Interviewer: Which surface of the target does this antibody Fv cover?

Designer: It covers a patch of helices and adjoining loops on the PNT domain of bovine transcription factor ETV6, and reaches the acidic stretch near the N-terminus. Every structure and outcome here is computed, not measured.

Interviewer: The target sequence is: ALRMEEDSIRLPAHLRLQPMFWSRDDVAQWLKWAENEFSLRPIDSNTFEMNGKALLLLTKEDFRYRSPHSGDVLYELLQHILKQR

The starting heavy and light variable domains are: VH: EVQLLESGGGLVQPGGSLRLSCAASGFTFSSYGMSWVRQAPGKGLEWVSSISDDGSTIYYADSVKGRFTISRDNSKNTLYLQMNSLRAEDTAVYYCARGDDYNPSSAATMVVWGQGTTVTVSS VL: QAVLTQPASLSASPGASASLTCTLRSGIGVRFKSIYWYQQKPGSPPQYLLRYISDSEKQQGSGVPSRFSGSKDASANAGILLISGLQSEDEADYYCMILHRSGRVFGGGTKLTVL

Structure prediction before any mutation:
């Protein structure tokens, strides 16, 4: 059943694979999606020029350094995505 | 100084039509998403419609979909709301609103507001 | 069930603090929502106050005093507008708003009385 569809983060179809498998382009698209979905301040496309494997190695402090306004939200969002089954 | 001035309100019979205008000044109109929000007498705020800076993305509340059309003319710095098949429940003050500075192209937000124009639908 | 629920009224004394809640419907989590807050005085258009996602992702409206601030109560699934050092001019209606699906949804509003 679709009990928590509104409560769950609904990524675009092409980003629903595990973040470990995201290409560099997938990470860039994830940032653009997050920007629009959560009304974040514009995120420079070069802020996270990396694939998903590399993204997953970044600490919360790394996210804050790269994106002072949105880094905490992006980090928590990524952790939330990782916890979803 | 950023200003939004709505006009075109008035008294109209049910089933009638009316076109609202919002004249914008003091900012680069073509860079900002715009919205219409209404407030019935003694009631709260109800979002009506939003349009992106270039007009490519448009959203409507379910209550007005199919009857109202939002549009903009960036050469005239003017936002429009064409209202057809008007009903008594459309009676409200209609506000024009501009998006925020940090995500201006988006139709998502309502940061600067006009003074409103009153639409009364009654026989 | 309404997407956003606000108490209809709230009273507080001058100089005190008021905590206005905006509760999201079960099934819509507050954690990542950008919560927008608006003030409206009788006979006037709404005025944008602030938006809040997190302490690092927030925005104060132009000219809005710092005694207005946003936060969230995750356990209550709610956005919160805190007004400290209440003044008589803070007596007004207060609305929250979120993006939901492709729409924008306002709460029903809270009438704040300063007495």
């Amino acid at each position: 059943a679709l009990r928590m569809e509104e409560d769950s983060i609904r990524l675009p179809a092409h980003l629903r694979l595990q973040p470990m498998f995201w290409s560099r382009d997938d990470v860039a698209q994830w940032l653009k999606w997050a920007e629009n979905e959560f009304s974040l301040r514009p995120i420079d496309s070069n802020t996270f020029e990396m694939n998903g494997k590399a993204l997953l190695l970044l600490t919360k402090e790394d996210f804050r350094y790269r994106s002072p306004h949105s880094g905490d939200v992006l980090y928590e969002l990524l952790q939330h995505i990782l916890k979803q089954r | 100084e950023v200003q939004l001035l709505e006009s075109g309100g008035g008294l109209v019979q049910p089933g009638g039509s009316l076109r609202l205008s919002c004249a914008a000044s003091g900012f680069t109109f073509s860079s900002y998403g715009m919205s219409w929000v209404r407030q019935a007498p003694g009631k709260g705020l109800e979002w009506v419609s939003s349009i992106s800076d270039d007009g490519s993305t448009i959203y409507y509340a379910d209550s007005v979909k199919g009857r109202f059309t939002i549009s903009r003319d960036n050469s005239k710095n003017t936002l429009y709301l064409q209202m057809n098949s008007l009903r008594a429940e459309d009676t409200a003050v209609y506000y024009c609103a501009r998006g925020d500075d940090y995500n201006p192209s988006s139709a998502a937000t309502m940061v600067v507001w006009g003074q409103g124009t009153t639409v009364t639908v009654s026989s | 069930q309404a997407v956003l629920t606000q108490p209809a009224s709230l009273s507080a004394s001058p100089g005190a603090s008021a905590s206005l809640t905006c509760t999201l419907r079960s099934g819509i989590g507050v954690r990542f929502k950008s919560i927008y807050w608006y003030q409206q005085k009788p006979g006037s258009p709404p005025q944008y106050l602030l938006r809040y996602i997190s302490d690092s992702e927030k925005q104060q409206g132009s000219g809005v005093p710092s005694r207005f601030s946003g936060s969230k109560d995750a356990s209550a699934n709610a956005g919160i507008l805190l007004i400290s050092g209440l003044q008589s001019e803070d007596e007004a209606d207060y609305y929250c708003m979120i993006l939901h699906r492709s729409g924008r949804v306002f709460g029903g509003g809270t009438k704040l009385t300063v007495l």

How do we tell their residues apart?

Designer: Binder residues carry H: for heavy or L: for light, and target residues have no prefix. Numbering is sequential along each chain and follows no antibody scheme.

Interviewer: In CDR-L1, L:Gly27 makes a backbone-to-backbone hydrogen bond with Asp7. What does L:Gly27Tyr do?

Designer: The mutant is about level with the start by the score, so the start remains the running best. The tyrosine lies against Arg3 and Glu6 and hydrogen-bonds to Arg3, while its backbone pairs with those of Glu6 and Asp7. These extra contacts bring no evident benefit.

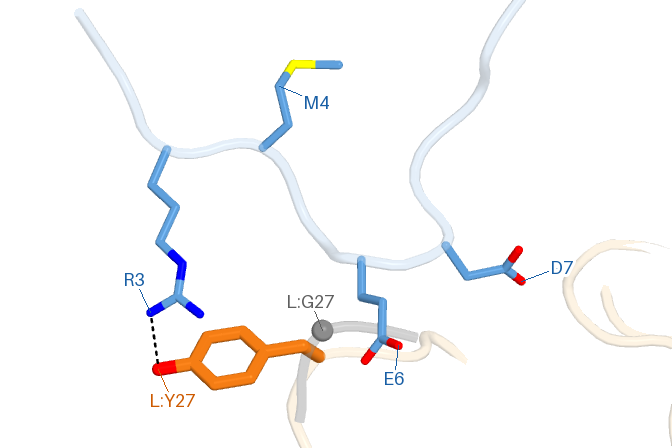
L:Gly27Tyr is shown with the old residue in gray, the new one in orange, and target residues Arg3, Met4, Glu6 and Asp7 in blue. Each close-up shows one of several predicted models, with close polar atoms joined by dashes; the text goes by what most predictions agree on, which may be fewer bonds.

Interviewer: L:Leu99 in CDR-L3 only grazes Ser39. How does L:Leu99His fare?

Designer: By the score it is roughly a tie, and leucine stays. Histidine forms a hydrogen bond with Ser39, but L:Ser56 and L:Glu57 lose contacts with His69, so gain and loss may cancel.

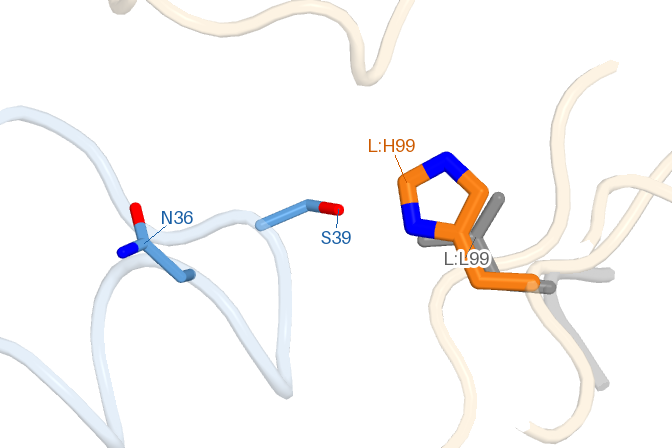
L:Leu99His is shown beside target residues Asn36 and Ser39.

Interviewer: Its neighbor L:His100 has marginal contact with Glu6. What about L:His100Gly?

Designer: The score hardly moves, and the change is dropped. Glycine just brushes Leu2, and the tolerated loss of the ring suggests that this histidine contributes little.

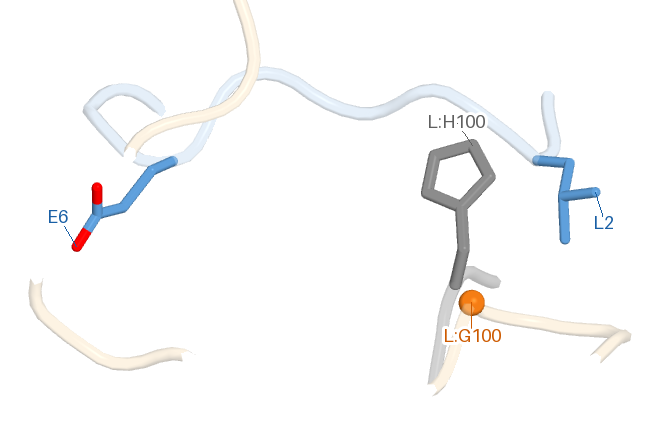
L:His100Gly appears with target residues Leu2 and Glu6.

Interviewer: In CDR-H3, H:Tyr102 rests against Arg41. What happens with H:Tyr102Trp?

Designer: This mutant is superior by the score and becomes the running best. Tryptophan also rests on Arg41, and the framework residue L:Arg51 no longer sits close to that like charge. The broad indole may suit arginine's flat guanidinium group, and reduced repulsion may help too.

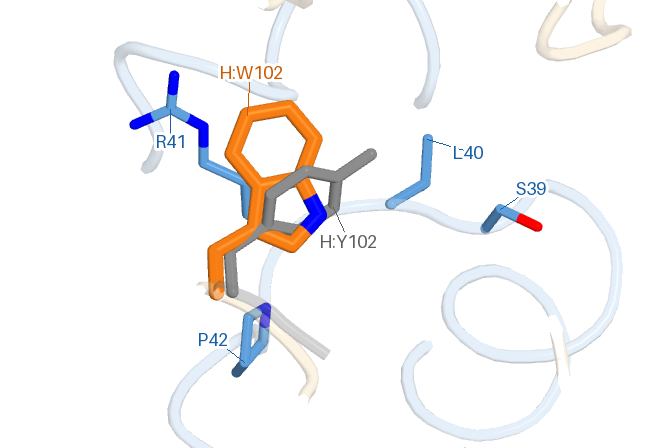
H:Tyr102Trp is shown with target residues Ser39, Leu40, Arg41 and Pro42.

Interviewer: In that design, L:Gly27 lightly touches Glu5 and Glu6. And L:Gly27Asn?

Designer: It is comparable to the running best by the score, so glycine stays. Asparagine lies against Glu5, and their backbones share a hydrogen bond. As with tyrosine, more contact with the N-terminal stretch seems to count for little.

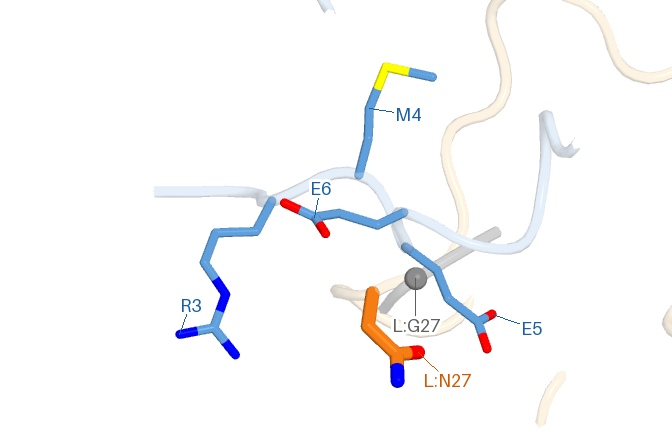
L:Gly27Asn appears alongside target residues Arg3, Met4, Glu5 and Glu6.

Interviewer: Nearby, L:Gly29 skims Asp7. What comes of L:Gly29Tyr?

Designer: The result is inferior by the score and is set aside. Tyrosine reaches His80, a new contact that does not explain the decline. Possibly a rigid ring is awkward to accommodate at this point in CDR-L1.

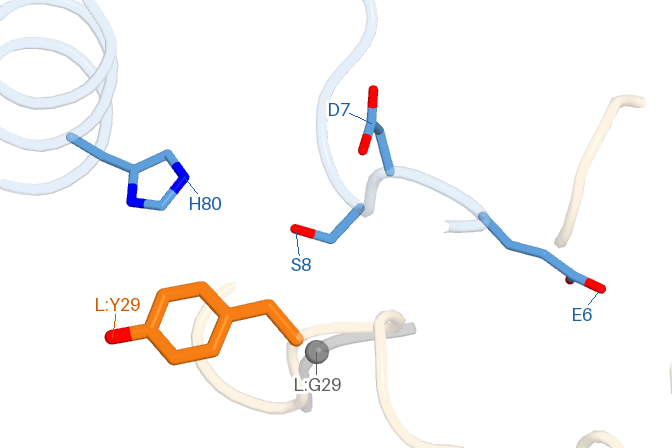
L:Gly29Tyr is drawn with target residues Glu6, Asp7, Ser8 and His80.

Interviewer: L:Phe32, in the same loop, nestles among Phe38, Glu76, Leu77 and His80. How does L:Phe32Ile compare?

Designer: It is slightly inferior by the score, so phenylalanine is kept. Isoleucine touches Ile9, Phe38 and Glu76 but gives up Leu77 and His80, and L:Glu57 loses contacts with Leu40 and Arg41. The shorter, branched side chain probably cannot span this largely hydrophobic patch.

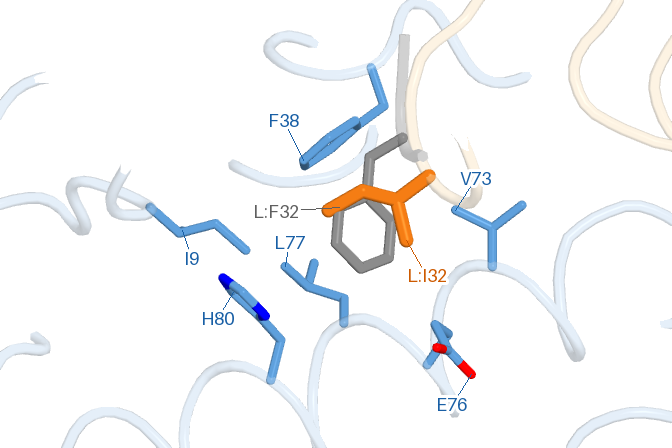
L:Phe32Ile is shown among target residues Ile9, Phe38, Val73, Glu76, Leu77 and His80.

Interviewer: In CDR-L2, L:Ser54 just reaches Val73. What does L:Ser54Thr give?

Designer: The score is essentially unchanged, and serine stays. Threonine has only glancing contact with His69 and Val73, so its added methyl group apparently finds little to cover.

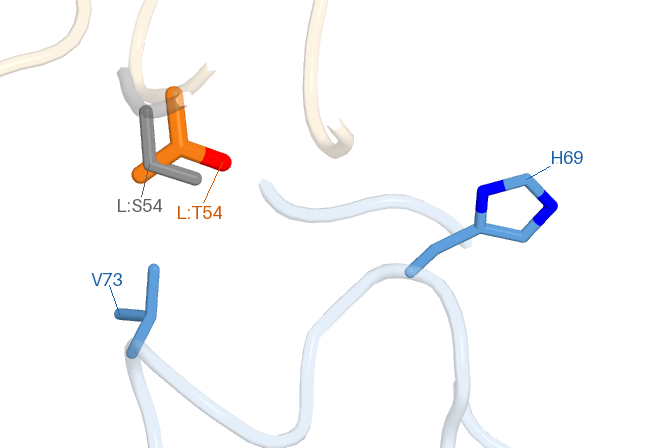
L:Ser54Thr appears near target residues His69 and Val73.

Interviewer: H:Ala108 in CDR-H3 makes faint contact with Ser39. What about H:Ala108Lys?

Designer: By the score the mutant is superior, and lysine joins H:Trp102 in the running best. It lies against Asn36 and hydrogen-bonds to both its side chain and its backbone. Its length probably brings an amino group to helix oxygens that alanine cannot reach.

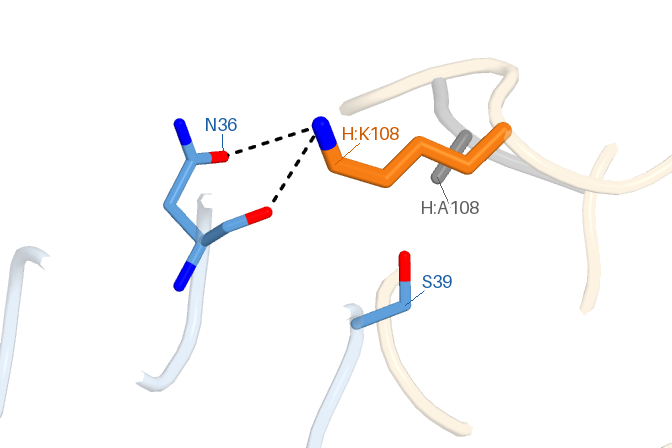
H:Ala108Lys is drawn with target residues Asn36 and Ser39.

Interviewer: H:Trp102 now lies across Leu40, Arg41 and Pro42. What does the reversal, H:Trp102Tyr, do?

Designer: It is inferior by the score, so tryptophan stays. Of those partners, tyrosine retains only Arg41. This agrees with the earlier comparison, and wider coverage of the loop may be part of tryptophan's advantage over tyrosine.

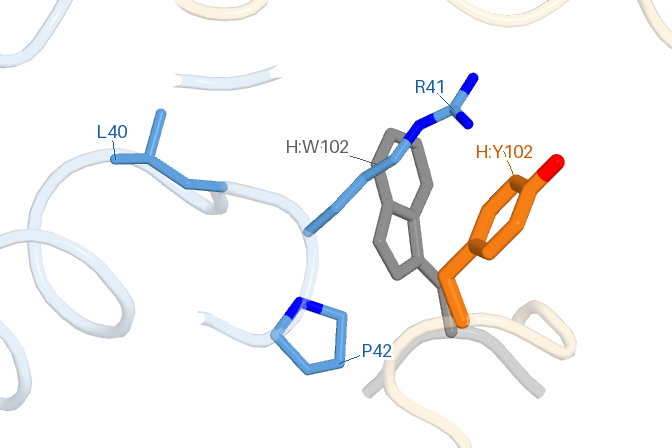
H:Trp102Tyr is shown against target residues Leu40, Arg41 and Pro42.

Interviewer: With H:Lys108 present, L:Phe32 still contacts Phe38, Glu76, Leu77 and His80. How does L:Phe32Ile fare here?

Designer: This time it is plainly inferior by the score, and it is discarded. Isoleucine keeps Phe38 and Glu76 but again misses Leu77 and His80. The repeated loss supports the idea that the ring's reach across the helix matters.

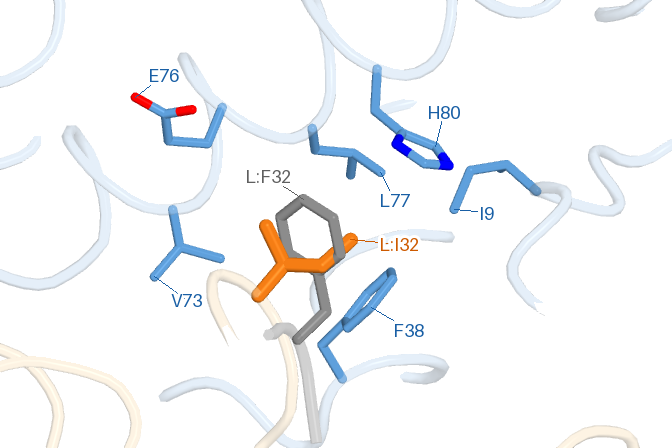
L:Phe32Ile appears with target residues Ile9, Phe38, Val73, Glu76, Leu77 and His80.

Interviewer: The backbone of L:Gly29 now hydrogen-bonds to Asp7. What follows from L:Gly29Arg?

Designer: The two designs are about even by the score, and glycine remains. Arginine forms salt bridges with Glu5 and Asp7 and a hydrogen bond with His80, while H:Lys108 loses a hydrogen bond to Asn36, perhaps offsetting them. A flexible cation seems easier to accommodate here than tyrosine.

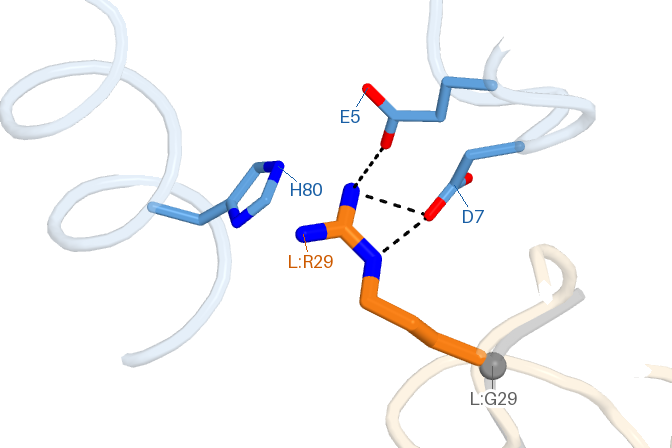
L:Gly29Arg is shown with target residues Glu5, Asp7 and His80.

Interviewer: H:Thr109 in CDR-H3 has no lasting contact with the target. And H:Thr109Ser?

Designer: That mutant is slightly inferior by the score and is not kept. Serine has no stable target partner either, so the contacts offer no explanation. Threonine's branching might help shape the loop beside H:Lys108.

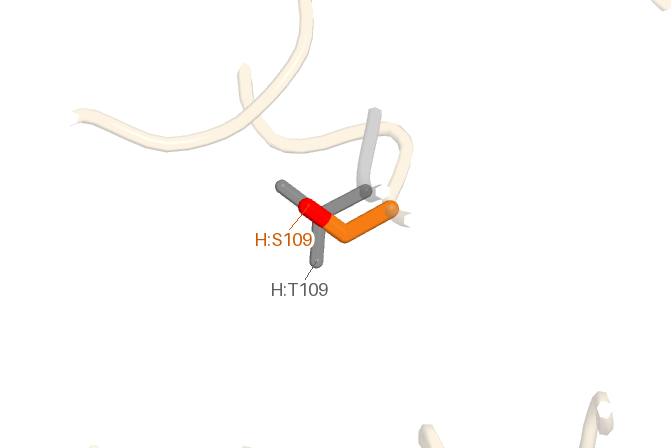
H:Thr109Ser is shown with no target residue close enough to draw.

Interviewer: In CDR-L2, L:Lys58 hydrogen-bonds to Arg41 through its own backbone. What does L:Lys58Tyr do?

Designer: It is on a par with the running best by the score, and lysine stays. Tyrosine makes the same main-chain bond, which is probably why the side chain matters little.

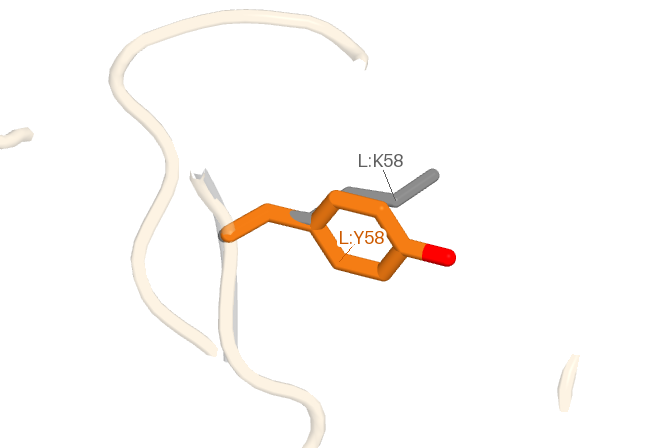
L:Lys58Tyr appears without target residues, as none lies near enough to draw.

Interviewer: L:Arg101 in CDR-L3 has a salt bridge to Glu6. What happens with L:Arg101Ser?

Designer: There is little difference by the score, and the change is not carried forward. Serine makes no persistent target contact. Either the bridge is worth little, or new contacts elsewhere, such as L:Ile28 with Asp7, compensate.

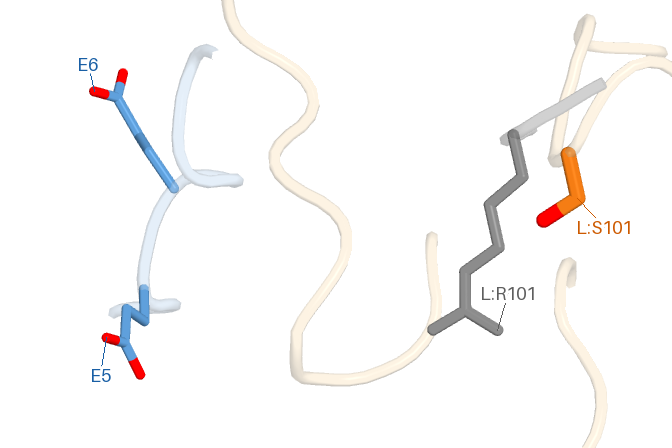
L:Arg101Ser is drawn with target residues Glu5 and Glu6.

Interviewer: Back in CDR-L1, L:Ser34 scarcely meets Phe38. How about L:Ser34Asn?

Designer: Slightly superior by the score, this mutant becomes the running best. Asparagine hydrogen-bonds to the backbones of Phe38 and Ser39. Its longer side chain plausibly closes a gap that serine leaves.

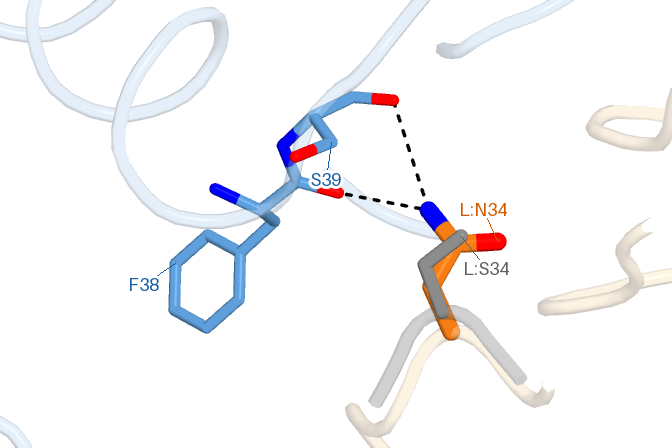
L:Ser34Asn is shown beside target residues Phe38 and Ser39.

Interviewer: Here H:Trp102 leans on Leu40 and Arg41. What comes of H:Trp102Ile?

Designer: It is roughly equivalent by the score, so tryptophan is retained. Isoleucine contacts only Arg41, just as tyrosine does, yet without tyrosine's penalty. Loop coverage alone therefore cannot explain this position, though the surrounding design also differs between the comparisons.

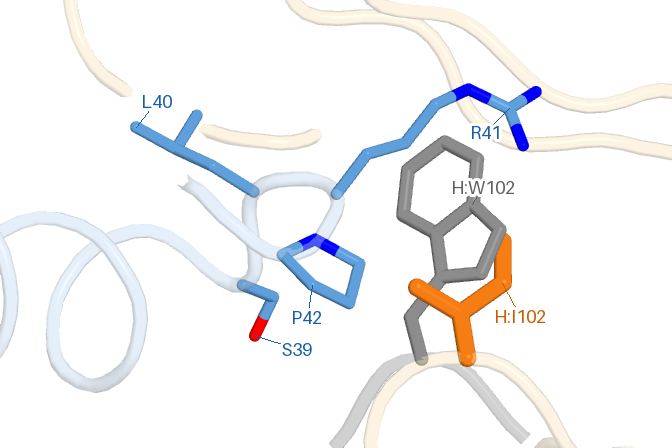
H:Trp102Ile appears with target residues Ser39, Leu40, Arg41 and Pro42.

Interviewer: L:Asn34 has those hydrogen bonds to the backbones of Phe38 and Ser39. What does L:Asn34Met do?

Designer: The mutant is far superior by the score and takes over as the running best. Methionine gives up the hydrogen bonds and settles against Ser39, while L:Ile53 gains contact with Leu40. A flexible, nonpolar side chain may fill the space without the cost of stripping water from an amide, but these modest contact differences do not account for so large a gain.

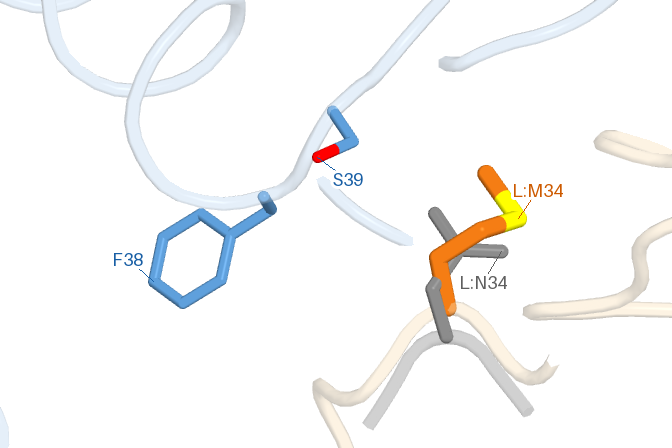
L:Asn34Met is shown beside target residues Phe38 and Ser39.

Interviewer: Which design is best overall?

Designer: The one carrying H:Tyr102Trp, H:Ala108Lys and, by way of asparagine, L:Ser34Met. It is far superior to the start by the score, and its interface is predicted with confidence.

Its sequences are: VH: EVQLLESGGGLVQPGGSLRLSCAASGFTFSSYGMSWVRQAPGKGLEWVSSISDDGSTIYYADSVKGRFTISRDNSKNTLYLQMNSLRAEDTAVYYCARGDDWNPSSAKTMVVWGQGTTVTVSS VL: QAVLTQPASLSASPGASASLTCTLRSGIGVRFKMIYWYQQKPGSPPQYLLRYISDSEKQQGSGVPSRFSGSKDASANAGILLISGLQSEDEADYYCMILHRSGRVFGGGTKLTVL

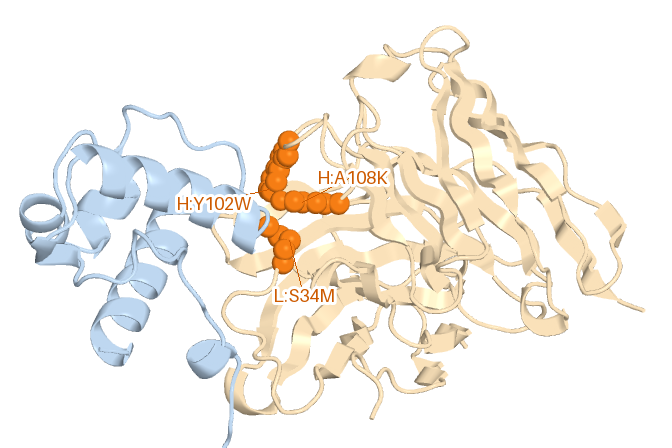
The whole final complex is shown with the target in pale blue, the binder in pale orange, and side chains that differ from the start as orange spheres.

Interviewer: What does this target want from a binder?

Designer: The predictions favor keeping the aromatic ring of L:Phe32 among Ile9, Phe38, Glu76, Leu77 and His80, with L:Arg31 forming a salt bridge to Glu76 beside it. CDR-L2 carries the adjoining surface: L:Ile53 covers Leu40 and Val73, while L:Ser56, L:Glu57 and the backbone of L:Lys58 supply hydrogen bonds around His69, Ser70 and Arg41.

The predicted gains lie along the target's Asn36 to Arg41 segment. They favor a long hydrogen-bond donor, H:Lys108, at Asn36, and a flexible nonpolar side chain, L:Met34, at Ser39. Over Leu40 and Arg41 they favor H:Trp102 above tyrosine, although isoleucine does about as well as tryptophan.

They argue against isoleucine in place of L:Phe32, tyrosine in place of L:Gly29 and, more mildly, serine in place of H:Thr109. Extra hydrogen bonds or salt bridges to the target's N-terminal stretch bring no predicted advantage in these mutants.